# A helical minibinder against a VCBS repeat-containing protein

The starting design is a 74-residue minibinder that lays two helices across the strands and neighbouring loops of its target, a VCBS repeat-containing protein from an Acidobacteriota bacterium. A third helix makes little contact. Every structure and binding effect described here comes from computation rather than experiment.

Target sequence: MSNDVTRILRKHFREKFPTVSNCTNPDENVAKPWPYLDEDIKIVKAYSSKTAWSVARVQLEEYRCDGPSDDAFVDQWFVSSPRLEVTFLDAGMWLVDAGDYDNDGRSELVFSIDRYNRGGYELFYGDFEKRVTFVFHYH

Starting binder: MASLKEMLILYKAIAKIYLKQKDGFSPEEKKKYMEGIEIIAPEAKSVLKEYGEKYSSNDPNSIELKRLIKEALK

A model of the two together, with the target as the first chain:
């Protein structure tokens, strides 16, 4: 991934999470303010189209308190355009496919949502500016 | 909020992904995602009927959705 895209993604992540807390002392199990560095922001490119759109998962390292993790800084999904415009998509989901599902010559992105007693899917279309969501409950 | 065509596309994508991935699912995952297919199947039939009445039953997305749902339920 290019240095310019990396820098812009980290900028957008910091705009979204200007302050975060994490456990730094395992004996206390208490989250405290974390002055994270740019290197702490991990970026994984998940998809790149021939027209130079890219989709990336951006996150800080998993926080280390005992108990449920804070998903506020985990699995943050962004799309970047060929002009380096960056748009936040959503969090708490996982990319499962990309393709031209509606036969309009543009790619769509499909994510799965997996939560306790819930499943679902989220489809991004219309240059990823629009979405449609289906969520269902298990028994 | 979603239009009929958007619902067609969503249900088509869900069925296609299930069929693509089902052989790699754990037993628990297969149960979870088949429950999702079972929930959307009657909704997809309703959307297919309404879409065909308002527009065209020959739309390639409609034809594919019908095939994919039938295959996913096997």
């Amino acid at each position: 991934m290019s240095n310019d895209v990396t820098r812009i993604l980290r900028k957008h992540f910091r705009e979204k999470f200007p302050t975060v807390s994490n456990c730094t002392n395992p004996d206390e199990n208490v989250a405290k303010p974390w002055p994270y560095l740019d290197e702490d922001i991990k970026i994984v490119k998940a998809y790149s189209s021939k027209t130079a759109w890219s989709v990336a998962r951006v996150q800080l390292e998993e926080y280390r308190c005992d108990g449920p993790s804070d998903d506020a800084f985990v699995d943050q999904w962004f799309v970047s355009s060929p002009r380096l415009e960056v748009t936040f998509l959503d969090a708490g989901m996982w990319l499962v496919d990309a393709g031209d599902y509606d036969n309009d010559g543009r790619s769509e992105l499909v994510f799965s949502i997996d939560r306790y007693n819930r499943g679902g899917y989220e489809l991004f279309y219309g240059d990823f500016e629009k979405r449609v969501t289906f969520v269902f409950h298990y028994h | 909020m979603a239009s009929l065509k958007e619902m067609l596309i969503l249900y088509k994508a869900i069925a296609k992904i299930y069929l693509k991935q089902k052989d790699g699912f754990s037993p628990e995952e297969k149960k979870k995602y088949m429950e999702g297919i079972e929930i959307i199947a009657p909704e997809a039939k309703s959307v297919l009927k309404e879409y065909g009445e308002k527009y065209s039953s020959n739309d390639p997305n409609s034809i594919e959705l019908k095939r994919l749902i039938k295959e996913a339920l096997k």

Helix 1 runs past the target's Tyr125, Tyr101 and Val96, while helix 2 lies against its Phe134, Phe136 and Tyr138. Binder Lys20 and Lys32 form salt bridges with target Asp97 and Asp114, respectively. Below, residues numbered 96 and above always belong to the target, and lower numbers to the binder. Each round is compared with the baseline, the best design so far.

## The amino terminus and the helix faces

Round 1 makes the substitution A2L in the binder's opening loop, where alanine only grazes the target's Val132. The change is predicted to be harmful, and the variant has no reliable placement on the target. So light an original contact does little to explain this.

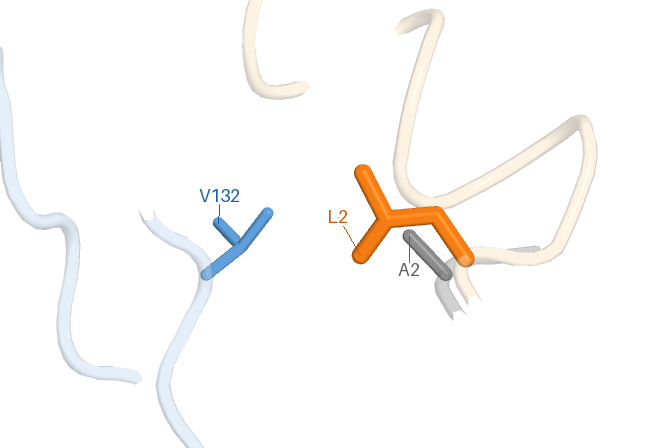
A2L beside target Val132, with the old side chain gray, the new one orange and target residues blue. The close-ups each come from a single predicted structure, whose polar contacts are dashed; a bond that most other predictions lack is treated as absent in the text.

Round 2 combines K32R and I40V. Lys32 pairs with Asp114 and rests on Tyr138, while Ile40 lies against Phe134. The pair is predicted to be harmless. Arginine and valine keep those contacts, and binder Tyr11 now reaches Phe134. Preserving charge at one site and hydrophobicity at the other probably accounts for the tolerance. With no gain, the baseline stays.

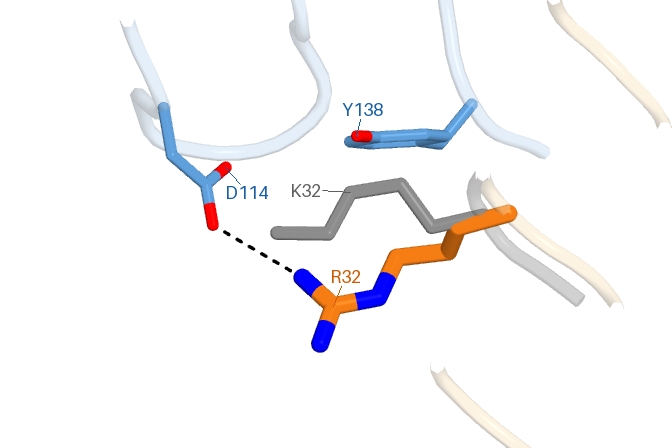
K32R with target Asp114 and Tyr138.

In round 3, E6L replaces a glutamate that hydrogen-bonds to Tyr125 and leans on it, and K16M replaces a lysine that brushes Tyr101. Together they are predicted to be very harmful. No dependable binding arrangement emerges, and the damage cannot be assigned to either substitution.

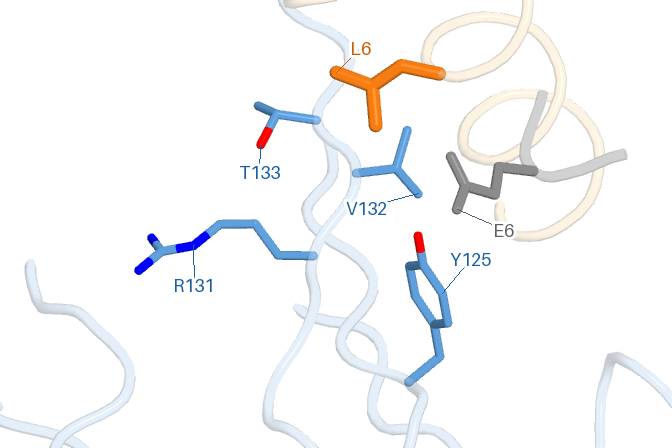
E6L overlaid on the earlier pose, near target Tyr125, Arg131, Val132 and Thr133.

Round 4 brings I9Y and G36P. Ile9 contacts Tyr101 and Asp102, whereas Gly36 scarcely meets Phe134 and Phe136. This combination is predicted to be harmless, and the baseline is unchanged. Tyr9 keeps only Tyr101, but proline settles against both phenylalanines. Nearby contacts are traded, with Ile39 losing Phe136 and Ala13 gaining Val110, so gains and losses may cancel.

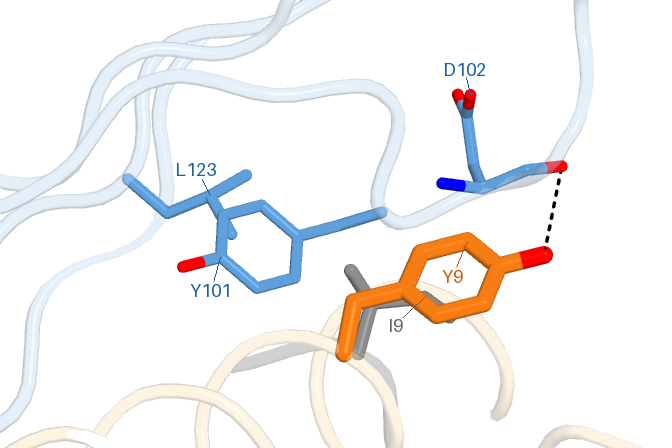
I9Y with target Tyr101, Asp102 and Leu123.

## Around the target's aromatic patch

Round 5 joins I17V to E35R. Ile17 sits against Val96, Asp97 and Val110, and Glu35 against Tyr138. The pair is predicted to be helpful, and both substitutions enter the baseline. Val17 retains Val96, Arg35 lies on Phe136, and binder Lys12 and Lys16 now pack against Tyr101. The smaller valine may let helix 1 settle, and arginine suits an aromatic face, but their contributions are not separated.

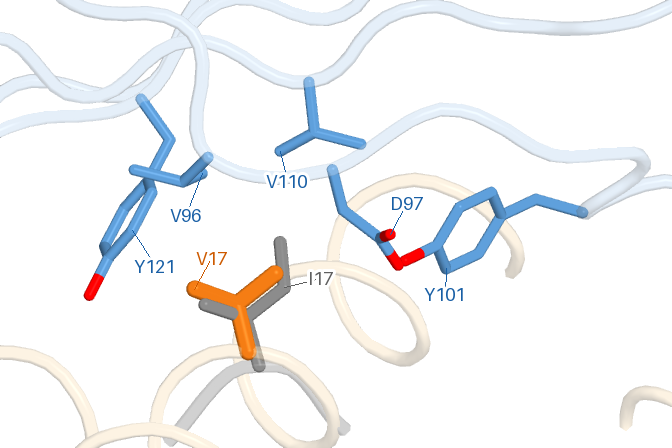
I17V among target Val96, Asp97, Tyr101, Val110 and Tyr121.

Round 6 tests K31I with I39E. Lys31 touches Tyr138, and Ile39 covers Phe134 and Phe136. The result is predicted to be severely harmful, leaving the binder's position uncertain. Burying a carboxylate against two phenylalanines is a plausible cause, although K31I may contribute.

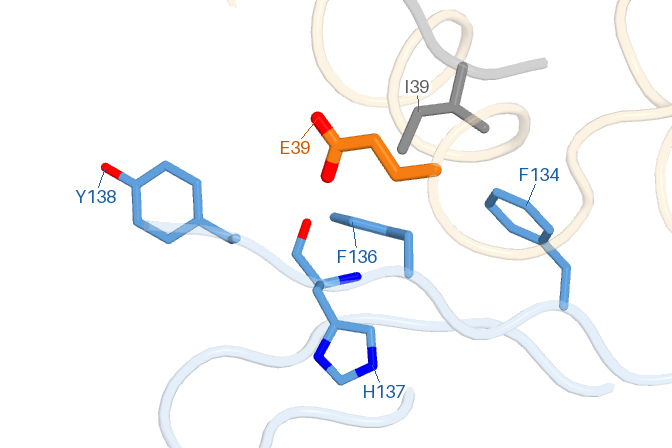
I39E overlaid on the earlier pose, beside target Phe134, Phe136, His137 and Tyr138.

For round 7, A2H changes the alanine at the fringe of Val132, and I14L changes an isoleucine seated against Tyr121 and Phe134. These substitutions are predicted to be strongly harmful, and no trustworthy complex is obtained. This round alone cannot tell which matters.

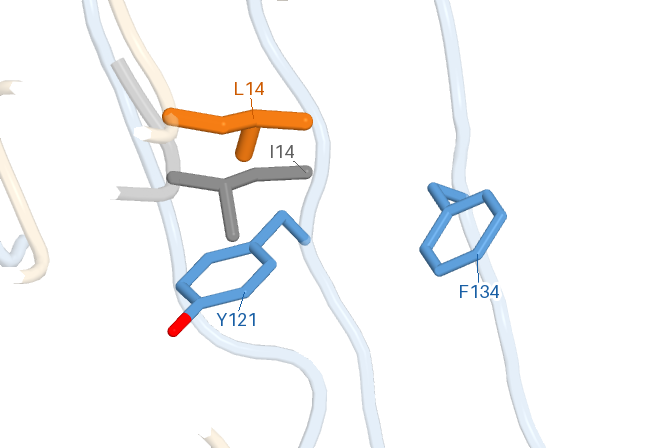
I14L with target Tyr121 and Phe134.

Round 8 introduces E29I at a helix 2 position with no consistent target contact. It is predicted to be harmful. Isoleucine makes no steady contact either, yet the Glu6 hydrogen bond to Tyr125 disappears, as does packing of Lys16 on Tyr101 and Arg35 on Phe136. Leu10 gains Leu123. The effect seems indirect, perhaps a change in how the helices sit.

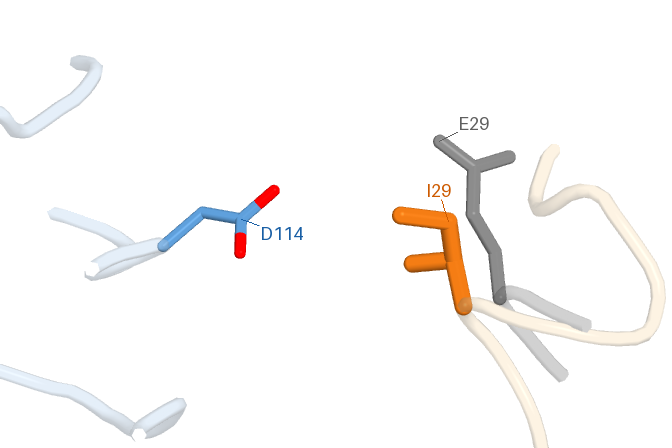
E29I and target Asp114.

Round 9 applies I14L by itself, again replacing the isoleucine against Tyr121 and Phe134. Even alone it is predicted to be very harmful, with no reliable docking, so it could account for round 7. Leucine has the same volume as isoleucine but branches farther from the backbone, which suggests that this site is sensitive to shape.

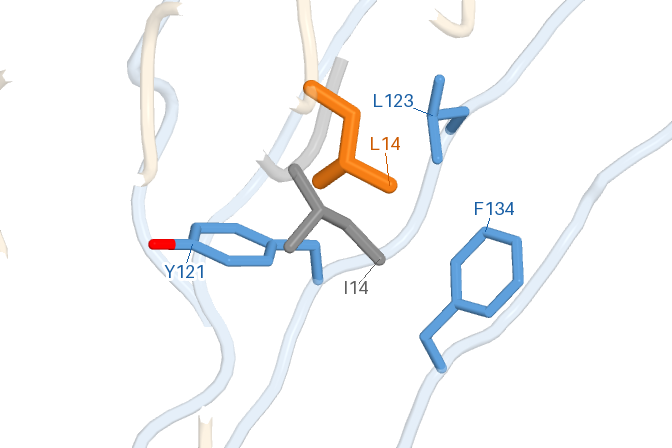
I14L among target Tyr121, Leu123 and Phe134.

## Along the binder's first helix

In round 10, K16Q replaces the lysine that now lies against Tyr101. Glutamine is predicted to be harmful here. It hardly reaches the ring, so lysine's length or positive charge probably matters. Methionine in round 3 also lacked that charge.

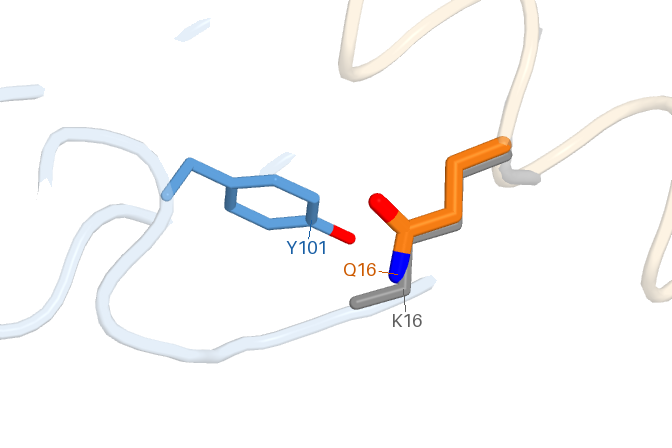
K16Q beside target Tyr101.

Round 11 pairs I9F with R35I, replacing the isoleucine on Tyr101 and Asp102 and the arginine on Phe136. The combination is predicted to be harmful. Phe9 keeps both partners and adds Glu108, Leu123 and Tyr125, while Ile35 touches Phe136 and Tyr138. Lys12, however, stops packing on Tyr101. More contacts need not mean a better fit, and either substitution could be responsible.

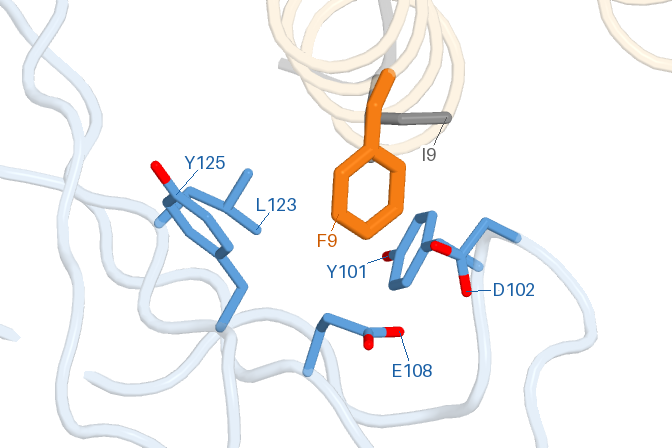
I9F among target Tyr101, Asp102, Glu108, Leu123 and Tyr125.

Round 12 makes I14Q, at the isoleucine that meets Tyr121 and Phe134. This is predicted to be harmful, though less so than leucine. Glutamine retains both partners, and binder Leu10 picks up Thr133 and Phe134. A flexible side chain may adapt where leucine cannot, while its polar amide remains a poor match for these rings.

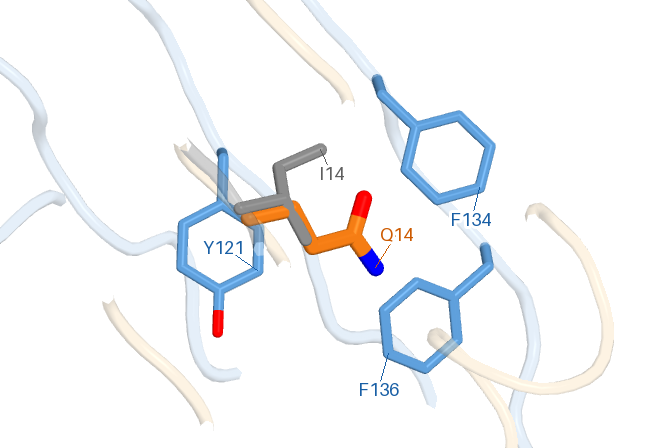
I14Q with target Tyr121, Phe134 and Phe136.

Round 13 introduces E6I, replacing the glutamate that rests on Tyr125 and hydrogen-bonds to it. The substitution is predicted to be helpful and joins the baseline. Isoleucine gives up the hydrogen bond but packs against both Tyr125 and Val132, and that nonpolar contact appears to be worth more. Leucine here fared badly in round 3, so either branching matters or the accompanying K16M caused the harm.

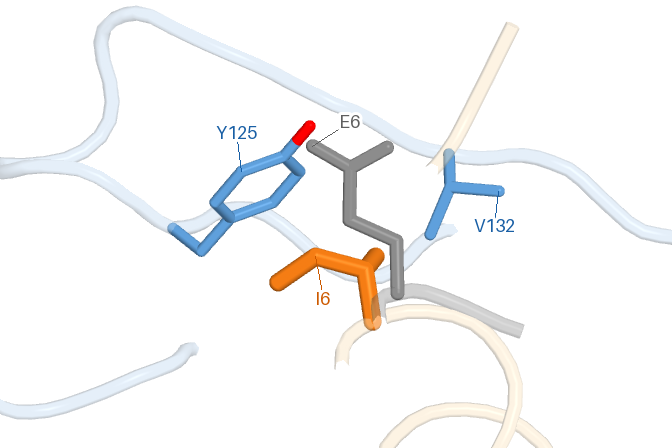
E6I with target Tyr125 and Val132.

## The rim near the target's Val132 and Tyr138

Round 14 combines A2L with R35E. Ala2 skims Val132, and in the current baseline Arg35 spans Phe136 and Tyr138. The pair is predicted to be highly harmful. Leu2 reaches Val132 and Phe134, Glu35 barely meets Tyr138, and the binder shifts. Its Lys5 gains a salt bridge to Asp102, but Lys20 loses Asp97, Ile14 loses Phe134 and Leu10 loses Val132. The new terminal contacts may draw helix 1 out of place.

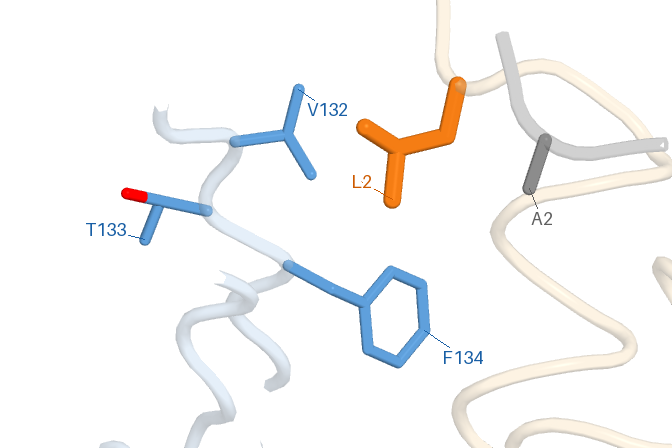
A2L near target Val132, Thr133 and Phe134, with the old binder overlaid on the new pose.

Round 15 takes R35E with I69L, changing the arginine on Phe136 and Tyr138 and a helix 3 isoleucine without lasting target contact. This is predicted to be harmful. Glu35 touches Tyr138 and hydrogen-bonds to the backbone of His139, but leaves Phe136, while Leu69 still has no steady partner. Losing arginine's aromatic contact is the likelier cause, although I69L could act through the fold.

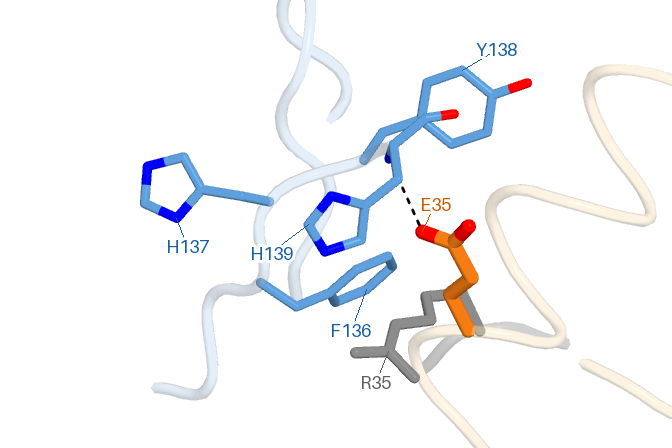
R35E with target Phe136, His137, Tyr138 and His139.

Round 16 makes M7W and K32D. Met7 lightly touches Val132. Lys32 pairs with Asp114, hydrogen-bonds to the backbone of Arg118 and lies against Phe136 and Tyr138. The substitutions are predicted to be very harmful, and no convincing complex results. Aspartate probably repels Asp114, whereas arginine kept the salt bridge in round 2, but the bulky tryptophan may share the blame.

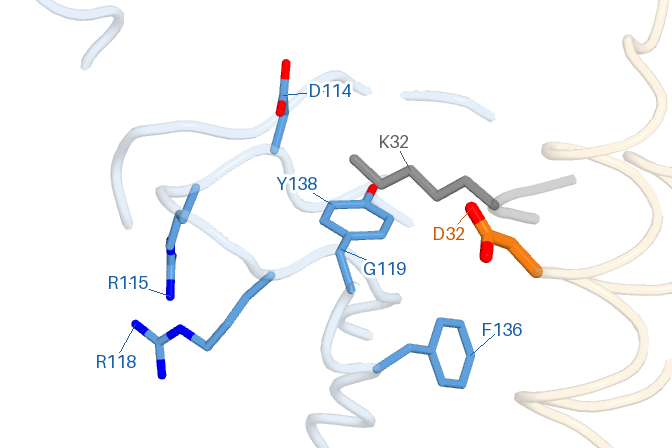
K32D near target Asp114, Arg115, Arg118, Gly119, Phe136 and Tyr138.

## The whole interface

The best design comes from round 13 and carries E6I, I17V and E35R. It is predicted to bind far better than the starting design, and its interface is modelled with confidence.

Final binder: MASLKIMLILYKAIAKVYLKQKDGFSPEEKKKYMRGIEIIAPEAKSVLKEYGEKYSSNDPNSIELKRLIKEALK

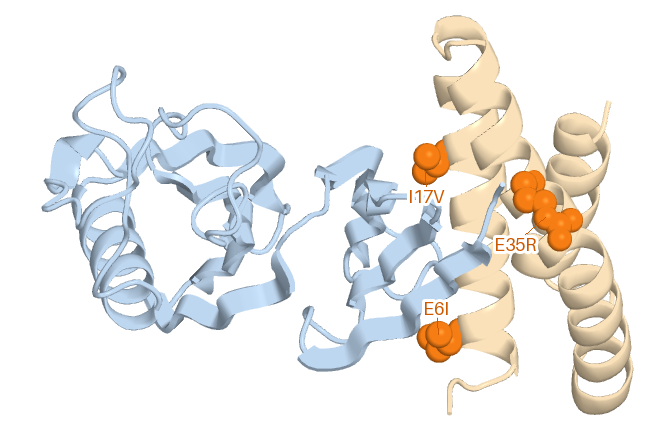
The final complex, with the target pale blue, the binder pale orange and the changed side chains as orange spheres.

The predictions favor a closely fitted nonpolar centre: binder Ile14 against target Tyr121 and Phe134, Ile6 against Tyr125 and Val132, and Ile39 and Ile40 over the phenylalanines. Ile9, Leu10, Ala13 and Tyr33 fill out this surface. Valine at 17 is favored together with arginine at 35.

Around that centre, they favor long, positively charged binder side chains: Lys12 and Lys16 on Tyr101, Lys20 facing Asp97, lysine or arginine at 32 facing Asp114, and Arg35 across Phe136 and Tyr138.

They argue against leucine or glutamine at 14, glutamine at 16, isoleucine at 29 and extra bulk at 2. Acidic residues at 32, 35 and 39 also look best avoided, although each was tested only alongside another substitution.